# Nanobody substitutions against an Ermolyevavirinae phosphohydrolase

The target, an Ermolyevavirinae phosphohydrolase: MKIEKLEHLLTTAEQWAKDLHHGQTYAFGDDYFEAHIKEVEKTVIELTRSDSYTRTDRYLARIVALLHDAVEDTDCTIAEIQRTFGTRIAQCVMNLTKVDKESWESQWSRATRDPISLVGKKADIMVNLRVSLANNRVNLIEKYTTGLRYLSL

The starting nanobody, numbered sequentially: DVQLVESGGGLVQAGGSLGLSCAASGTTSNVLITGWYRQAPGKQREMVATSTVGFSPYYADSAKGRFTISRDNAKNTVYLQMNSLKPEDTAVYYCNYILPGGGNKVKNYWGQGTQVTVSS

The predicted pose of the binder on its target:
Amino acid sequence: MKIEKLEHLLTTAEQWAKDLHHGQTYAFGDDYFEAHIKEVEKTVIELTRSDSYTRTDRYLARIVALLHDAVEDTDCTIAEIQRTFGTRIAQCVMNLTKVDKESWESQWSRATRDPISLVGKKADIMVNLRVSLANNRVNLIEKYTTGLRYLSL
Amino acid sequence: DVQLVESGGGLVQAGGSLGLSCAASGTTSNVLITGWYRQAPGKQREMVATSTVGFSPYYADSAKGRFTISRDNAKNTVYLQMNSLKPEDTAVYYCNYILPGGGNKVKNYWGQGTQVTVSS
Repeated sequence: MKIEKLEHLLTTAEQWAKDLHHGQTYAFGDDYFEAHIKEVEKTVIELTRSDSYTRTDRYLARIVALLHDAVEDTDCTIAEIQRTFGTRIAQCVMNLTKVDKESWESQWSRATRDPISLVGKKADIMVNLRVSLANNRVNLIEKYTTGLRYLSL
Repeated sequence: DVQLVESGGGLVQAGGSLGLSCAASGTTSNVLITGWYRQAPGKQREMVATSTVGFSPYYADSAKGRFTISRDNAKNTVYLQMNSLKPEDTAVYYCNYILPGGGNKVKNYWGQGTQVTVSS
């Protein structure tokens, strides 16, 4: 895929995420797009700095990070994502979309199906963990710490 | 039981540097996460820097390029080197340790805090 197309998809994903999450709030009442979605994107940028990630992988990780809660938290569908962003991005978002009453272990396992959804999930967990620590939310700290241990092994 | 004691705080002029340390009493051989948090008067506690096993250190935007978290496992001590300090960095700084507590449980430890005051 050409870099120009990846840059276009990244810009599109950012605009979609901003629009889809409009009016949603995160911890401390903060804007969901700015406080969570953008923080997950920033975290995948840091996690993908190593030589083991190609330039394409870095774009895909950012796009998936921006879209990771689109299906879970909005009316956006996997089919809409697939039509605009292609099959691999849609698959990664699906890997990151929690199924109702699903165990944490099952969701973490699905994230491992693609290196891009894996790094996206690590970033999502790290962002949530930092906020959970700041807010002293013991059950969430335990959840996210267990997730990082699972995904690091 | 683990107790955490911060030290190294104090009064410093803007542009100056301070090194904070957090010594743990007790065993921390299995520590999963260490971190530094701060709380200014009338504000919520915020993350400054964290170190998670298997990951590079992560920094709040306000700390990037100025602060460095590090750890000495032999001394059971975590450090925060703070450079180019600004009055906005004035806060009580807390260290945090997360250890396994069996199963999916964790043991979450906080220090008592150390005051950092940056004068203009």

Every structure and effect on binding here comes from computation, not experiment.

## V to N at position 106, N to I at position 108

In the nanobody's CDR3, V106 touches target E142 and T145, its backbone hydrogen-bonding to E142, while N108 hydrogen-bonds to target N136. What do these substitutions do to binding?

They are predicted to weaken it, leaving no reliable pose. Isoleucine's side chain cannot hydrogen-bond, which may contribute. The starting design remains the parent.

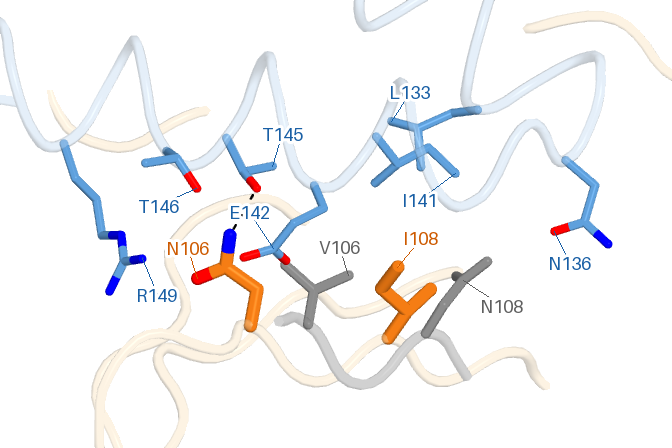
Positions 106 (V to N) and 108 (N to I) near target N136 and E142, with old side chains gray, new ones orange and target residues blue. Each close-up shows one of several predicted models, with close polar atoms joined by dashes; the text goes by what most predictions agree on, which may be fewer bonds.

## Y to I at position 58, N to G at position 104

CDR2's Y58 rests against target T43 and R130, and CDR3's N104 grazes E142 and T146. Does this variant bind better than the parent?

No, predicted affinity falls sharply, and the pose is uncertain. Losing the ring or loosening CDR3 with glycine could be responsible.

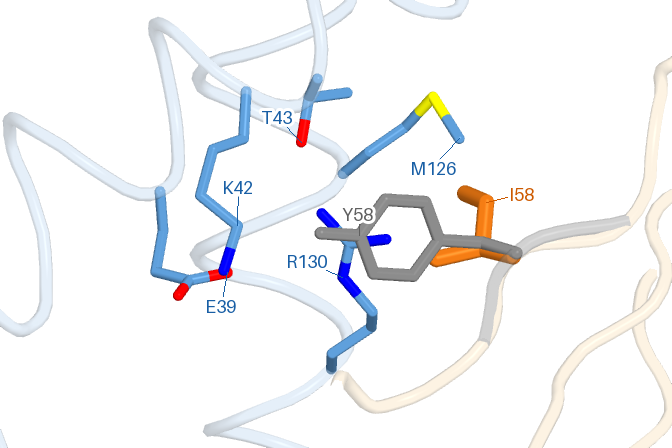
Y to I at position 58 near target T43 and R130, overlaid on the parent's pose.

## F to L at position 55, Y to K at position 58

CDR2's F55 nestles against target L47, K122 and M126, with Y58 on T43 and R130. Is affinity likely to rise or fall?

It likely falls a long way, and no convincing pose emerges. Both rings are gone, and lysine may be repelled by R130.

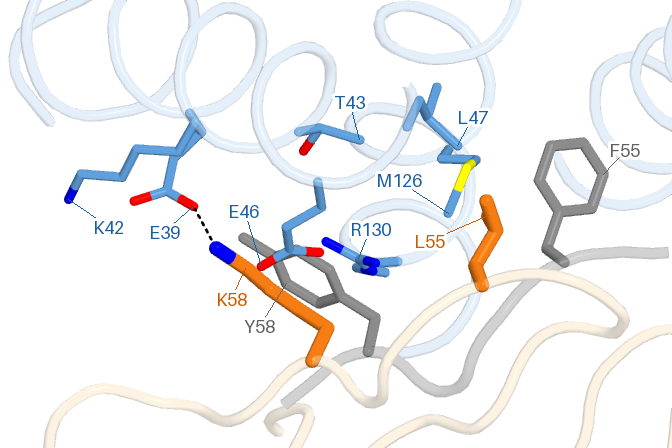
Positions 55 (F to L) and 58 (Y to K) near target L47, M126 and R130.

## T to V at position 52, F to Y at position 55

In CDR2, T52 only brushes target L148, while F55 meets L47, K122 and M126. Does this pair help, hurt or do neither?

It helps predicted binding, and the variant becomes the parent. V52 touches M126, while Y55 keeps L47 and M126 and trades K122 for L148. Nonpolar valine and a retained ring plausibly suit this greasy patch, though their contributions cannot be separated. Elsewhere, binder I33 and N104 gain packing, while Q44, M47 and Y58 lose contacts.

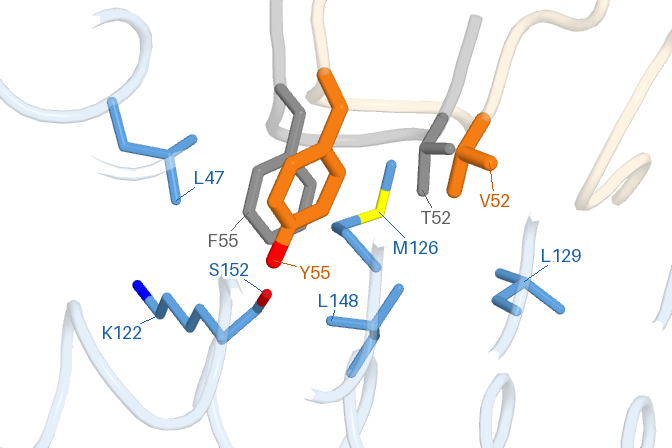
Positions 52 (T to V) and 55 (F to Y) beside target L47, M126 and L148.

## L to F at position 32, V to E at position 106

CDR1's L32 leans on target R149, and V106 holds E142 through packing and its backbone hydrogen bond. What's the verdict?

Unfavorable: modelled binding is much weaker, without a dependable pose. Glutamate beside E142 probably brings repulsion, and phenylalanine may fit poorly.

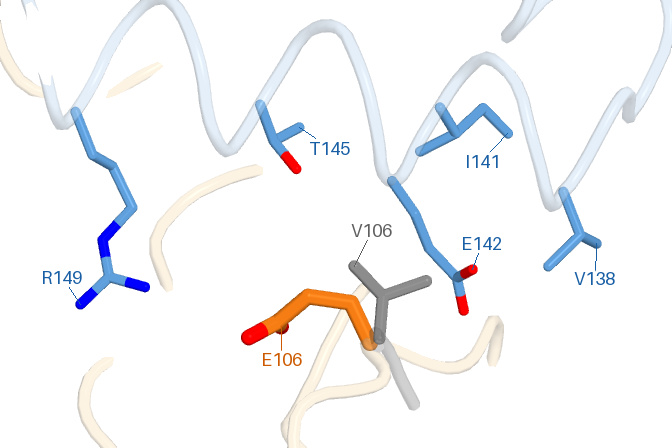
V to E at position 106 near target E142, overlaid on the parent's pose.

## L to P at position 32, Y to N at position 55

L32 contacts target R149, and Y55 covers L47, M126 and L148. How does binding respond?

It is predicted to weaken greatly, with no settled pose. Small, polar asparagine seems ill-suited to those hydrophobic residues, and proline could distort CDR1.

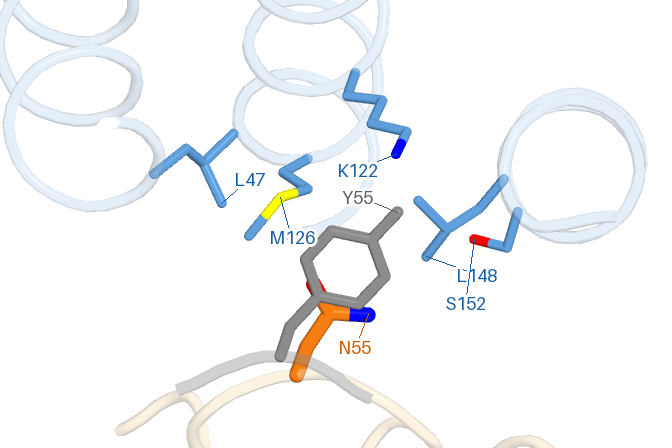
Y to N at position 55 near target L47, M126 and L148.

## S to A at position 56, N to Q at position 108

CDR2's S56 has no lasting target contact, while N108 hydrogen-bonds to target N136. Is affinity enhanced over the parent?

Yes, in the prediction, and both substitutions carry forward. A56 also lacks steady contact, and Q108 keeps the bond to N136. The longer amide might reach more comfortably, but the contacts don't explain the gain.

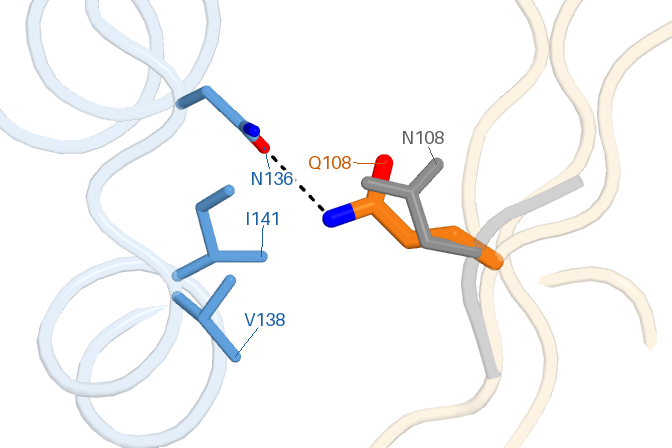
N to Q at position 108 beside target N136.

## Y to S at position 55, Y to F at position 58

Y55 lies against target L47, M126 and L148, and Y58 against R130. Should this variant gain or lose affinity?

It is expected to lose a great deal. F58 reaches L129, R130 and L133, but S55 hardly touches M126, and the binder's salt bridge and backbone hydrogen bond to E142 disappear. Serine probably leaves the hydrophobic patch uncovered, though the lost hydroxyl at 58 may also matter.

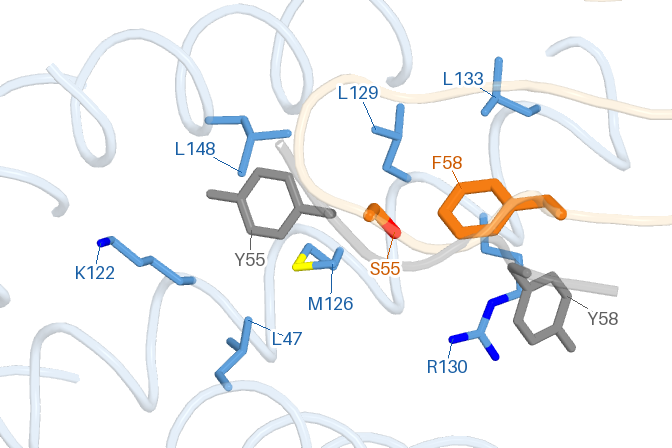
Positions 55 (Y to S) and 58 (Y to F) near target M126, R130 and L133.

## I to Y at position 33, A to L at position 56

CDR1's I33 sits on target L129 and L133, while A56 has no steady partner. Is this helpful, harmful or neutral?

Very harmful to predicted binding. Y33 keeps both leucines and L56 skims E46 and R49, but the pose shifts, and Y55 loses L148. The added bulk may push the nanobody out of place.

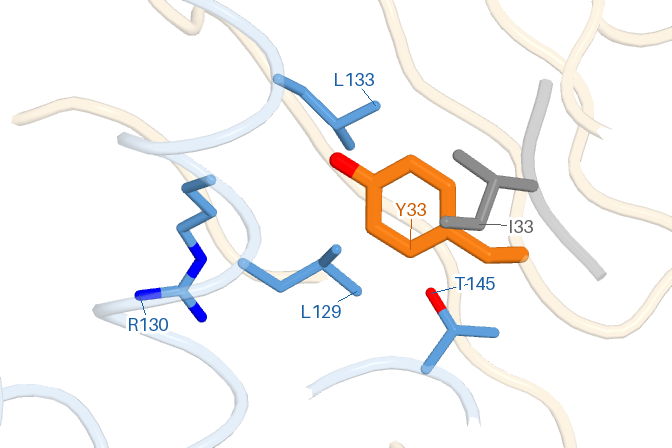
I to Y at position 33 beside target L129 and L133.

## V to P at position 53, L to I at position 99

Neither CDR2's V53 nor CDR3's L99 touches the target consistently. What's the call on binding?

Favorable: computed binding strengthens, making this the parent. Neither new residue makes steady contact, but the binder's framework M47 gains target L133. The effect may be indirect, perhaps through loop shape.

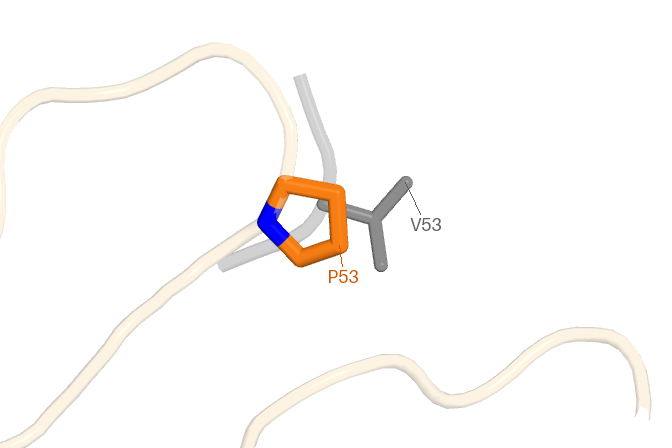
V to P at position 53, with no target residue near enough to draw.

## P to S at position 100, N to Q at position 104

In CDR3, P100 grazes target R149 and N104 rests on T146. What happens to binding?

It weakens in the model, so the parent stays. S100 still grazes R149, and Q104 touches T146 and the target's W104, but binder K105 loses its salt bridge to E142. A looser or rearranged loop could explain that.

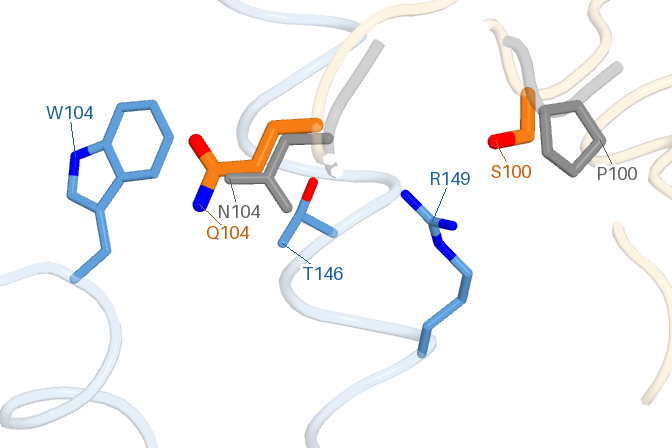
Positions 100 (P to S) and 104 (N to Q) near target W104, T146 and R149.

## N to F at position 104, V to P at position 106

N104 meets target T146, while V106 touches E142 and bonds to it through the backbone. Does affinity improve?

No, it is predicted to drop steeply. F104 only brushes T146 and R149. P106 contacts E142 and T145 but loses the hydrogen bond, plausibly because proline has no backbone NH. The K105 salt bridge and Q108's bond to N136 also vanish.

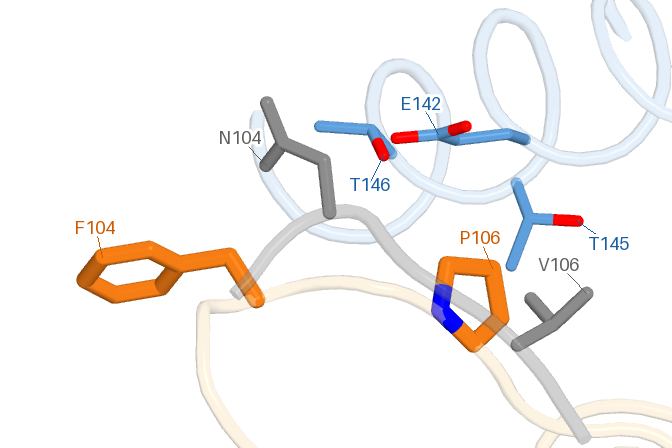
Positions 104 (N to F) and 106 (V to P) beside target E142, T145 and T146.

## L to W at position 32, Y to L at position 58

L32 and Y58 lie against target R149 and R130, respectively. Is a gain or a loss more likely?

A large loss is predicted, with no trustworthy pose. Tryptophan may be too bulky, and leucine may not replace tyrosine's flat face against arginine.

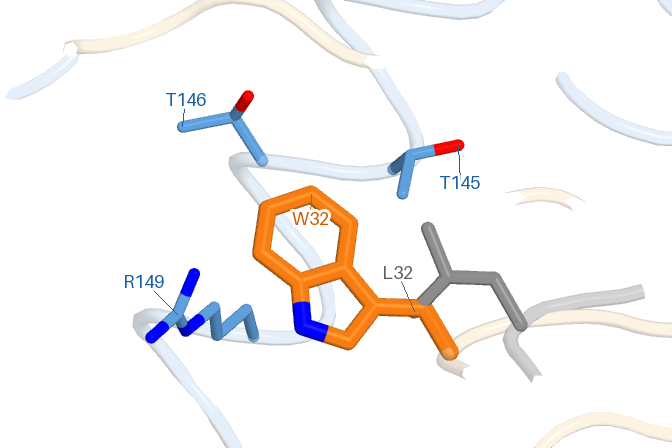
L to W at position 32 near target R149.

## V to I at position 52, G to S at position 103

V52 contacts target M126, and CDR3's G103 lightly touches R149. Do these substitutions help or hurt?

Neither: predicted binding is about level, and the parent stays. I52 contacts L148 instead, and S103 has no steady partner. Binder Y55 gains a hydrogen bond to S152 while T50 loses L133, so small changes may cancel.

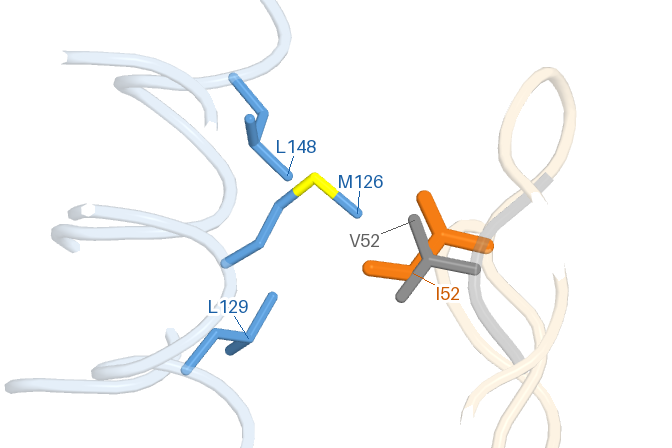
V to I at position 52 near target M126 and L148.

## I to N at position 33, N to E at position 104

I33 touches target L129, L133 and T145, and N104 sits on T146. What's the binding verdict?

Unfavorable: much weaker in the prediction, with the pose unresolved. Asparagine likely sacrifices hydrophobic packing, and glutamate may be repelled by nearby E142.

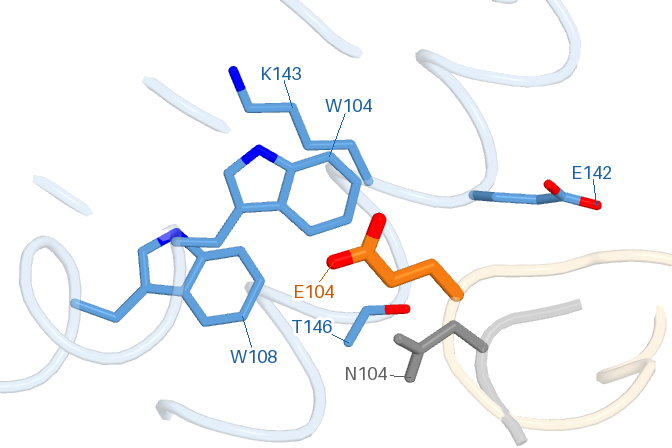
N to E at position 104 near target E142 and T146, overlaid on the parent's pose.

## What this target wants

The best design combines V52, P53, Y55, A56, I99 and Q108. It has a confidently modelled interface and is predicted to bind far better than the start.

Its sequence: DVQLVESGGGLVQAGGSLGLSCAASGTTSNVLITGWYRQAPGKQREMVATSVPGYAPYYADSAKGRFTISRDNAKNTVYLQMNSLKPEDTAVYYCNYIIPGGGNKVKQYWGQGTQVTVSS

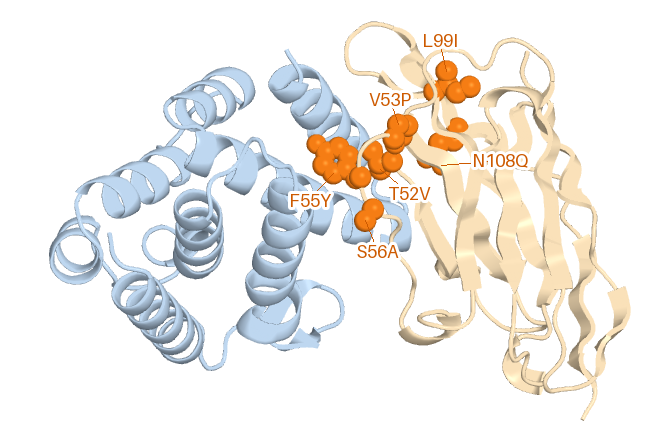
The final complex, with the target pale blue, the nanobody pale orange and substituted side chains as orange spheres.

Every substitution came paired, so individual preferences are inferences. The predictions favor hydrophobic cover for the target's helices: an aromatic ring at binder position 55 against L47, M126 and L148, valine or isoleucine at 52, and isoleucine at 33 against L129 and L133, supported by M47 and T50. They also favor keeping L32 on target R149 and Y58 on R130.

In CDR3, they favor N104 on target T146, K105's salt bridge and V106's backbone hydrogen bond to E142, and an amide at 108 for N136.

The predictions argue against losing the ring at 55, adding bulk at 32 or 33, making 33 polar, placing acids near E142, or putting proline at 106.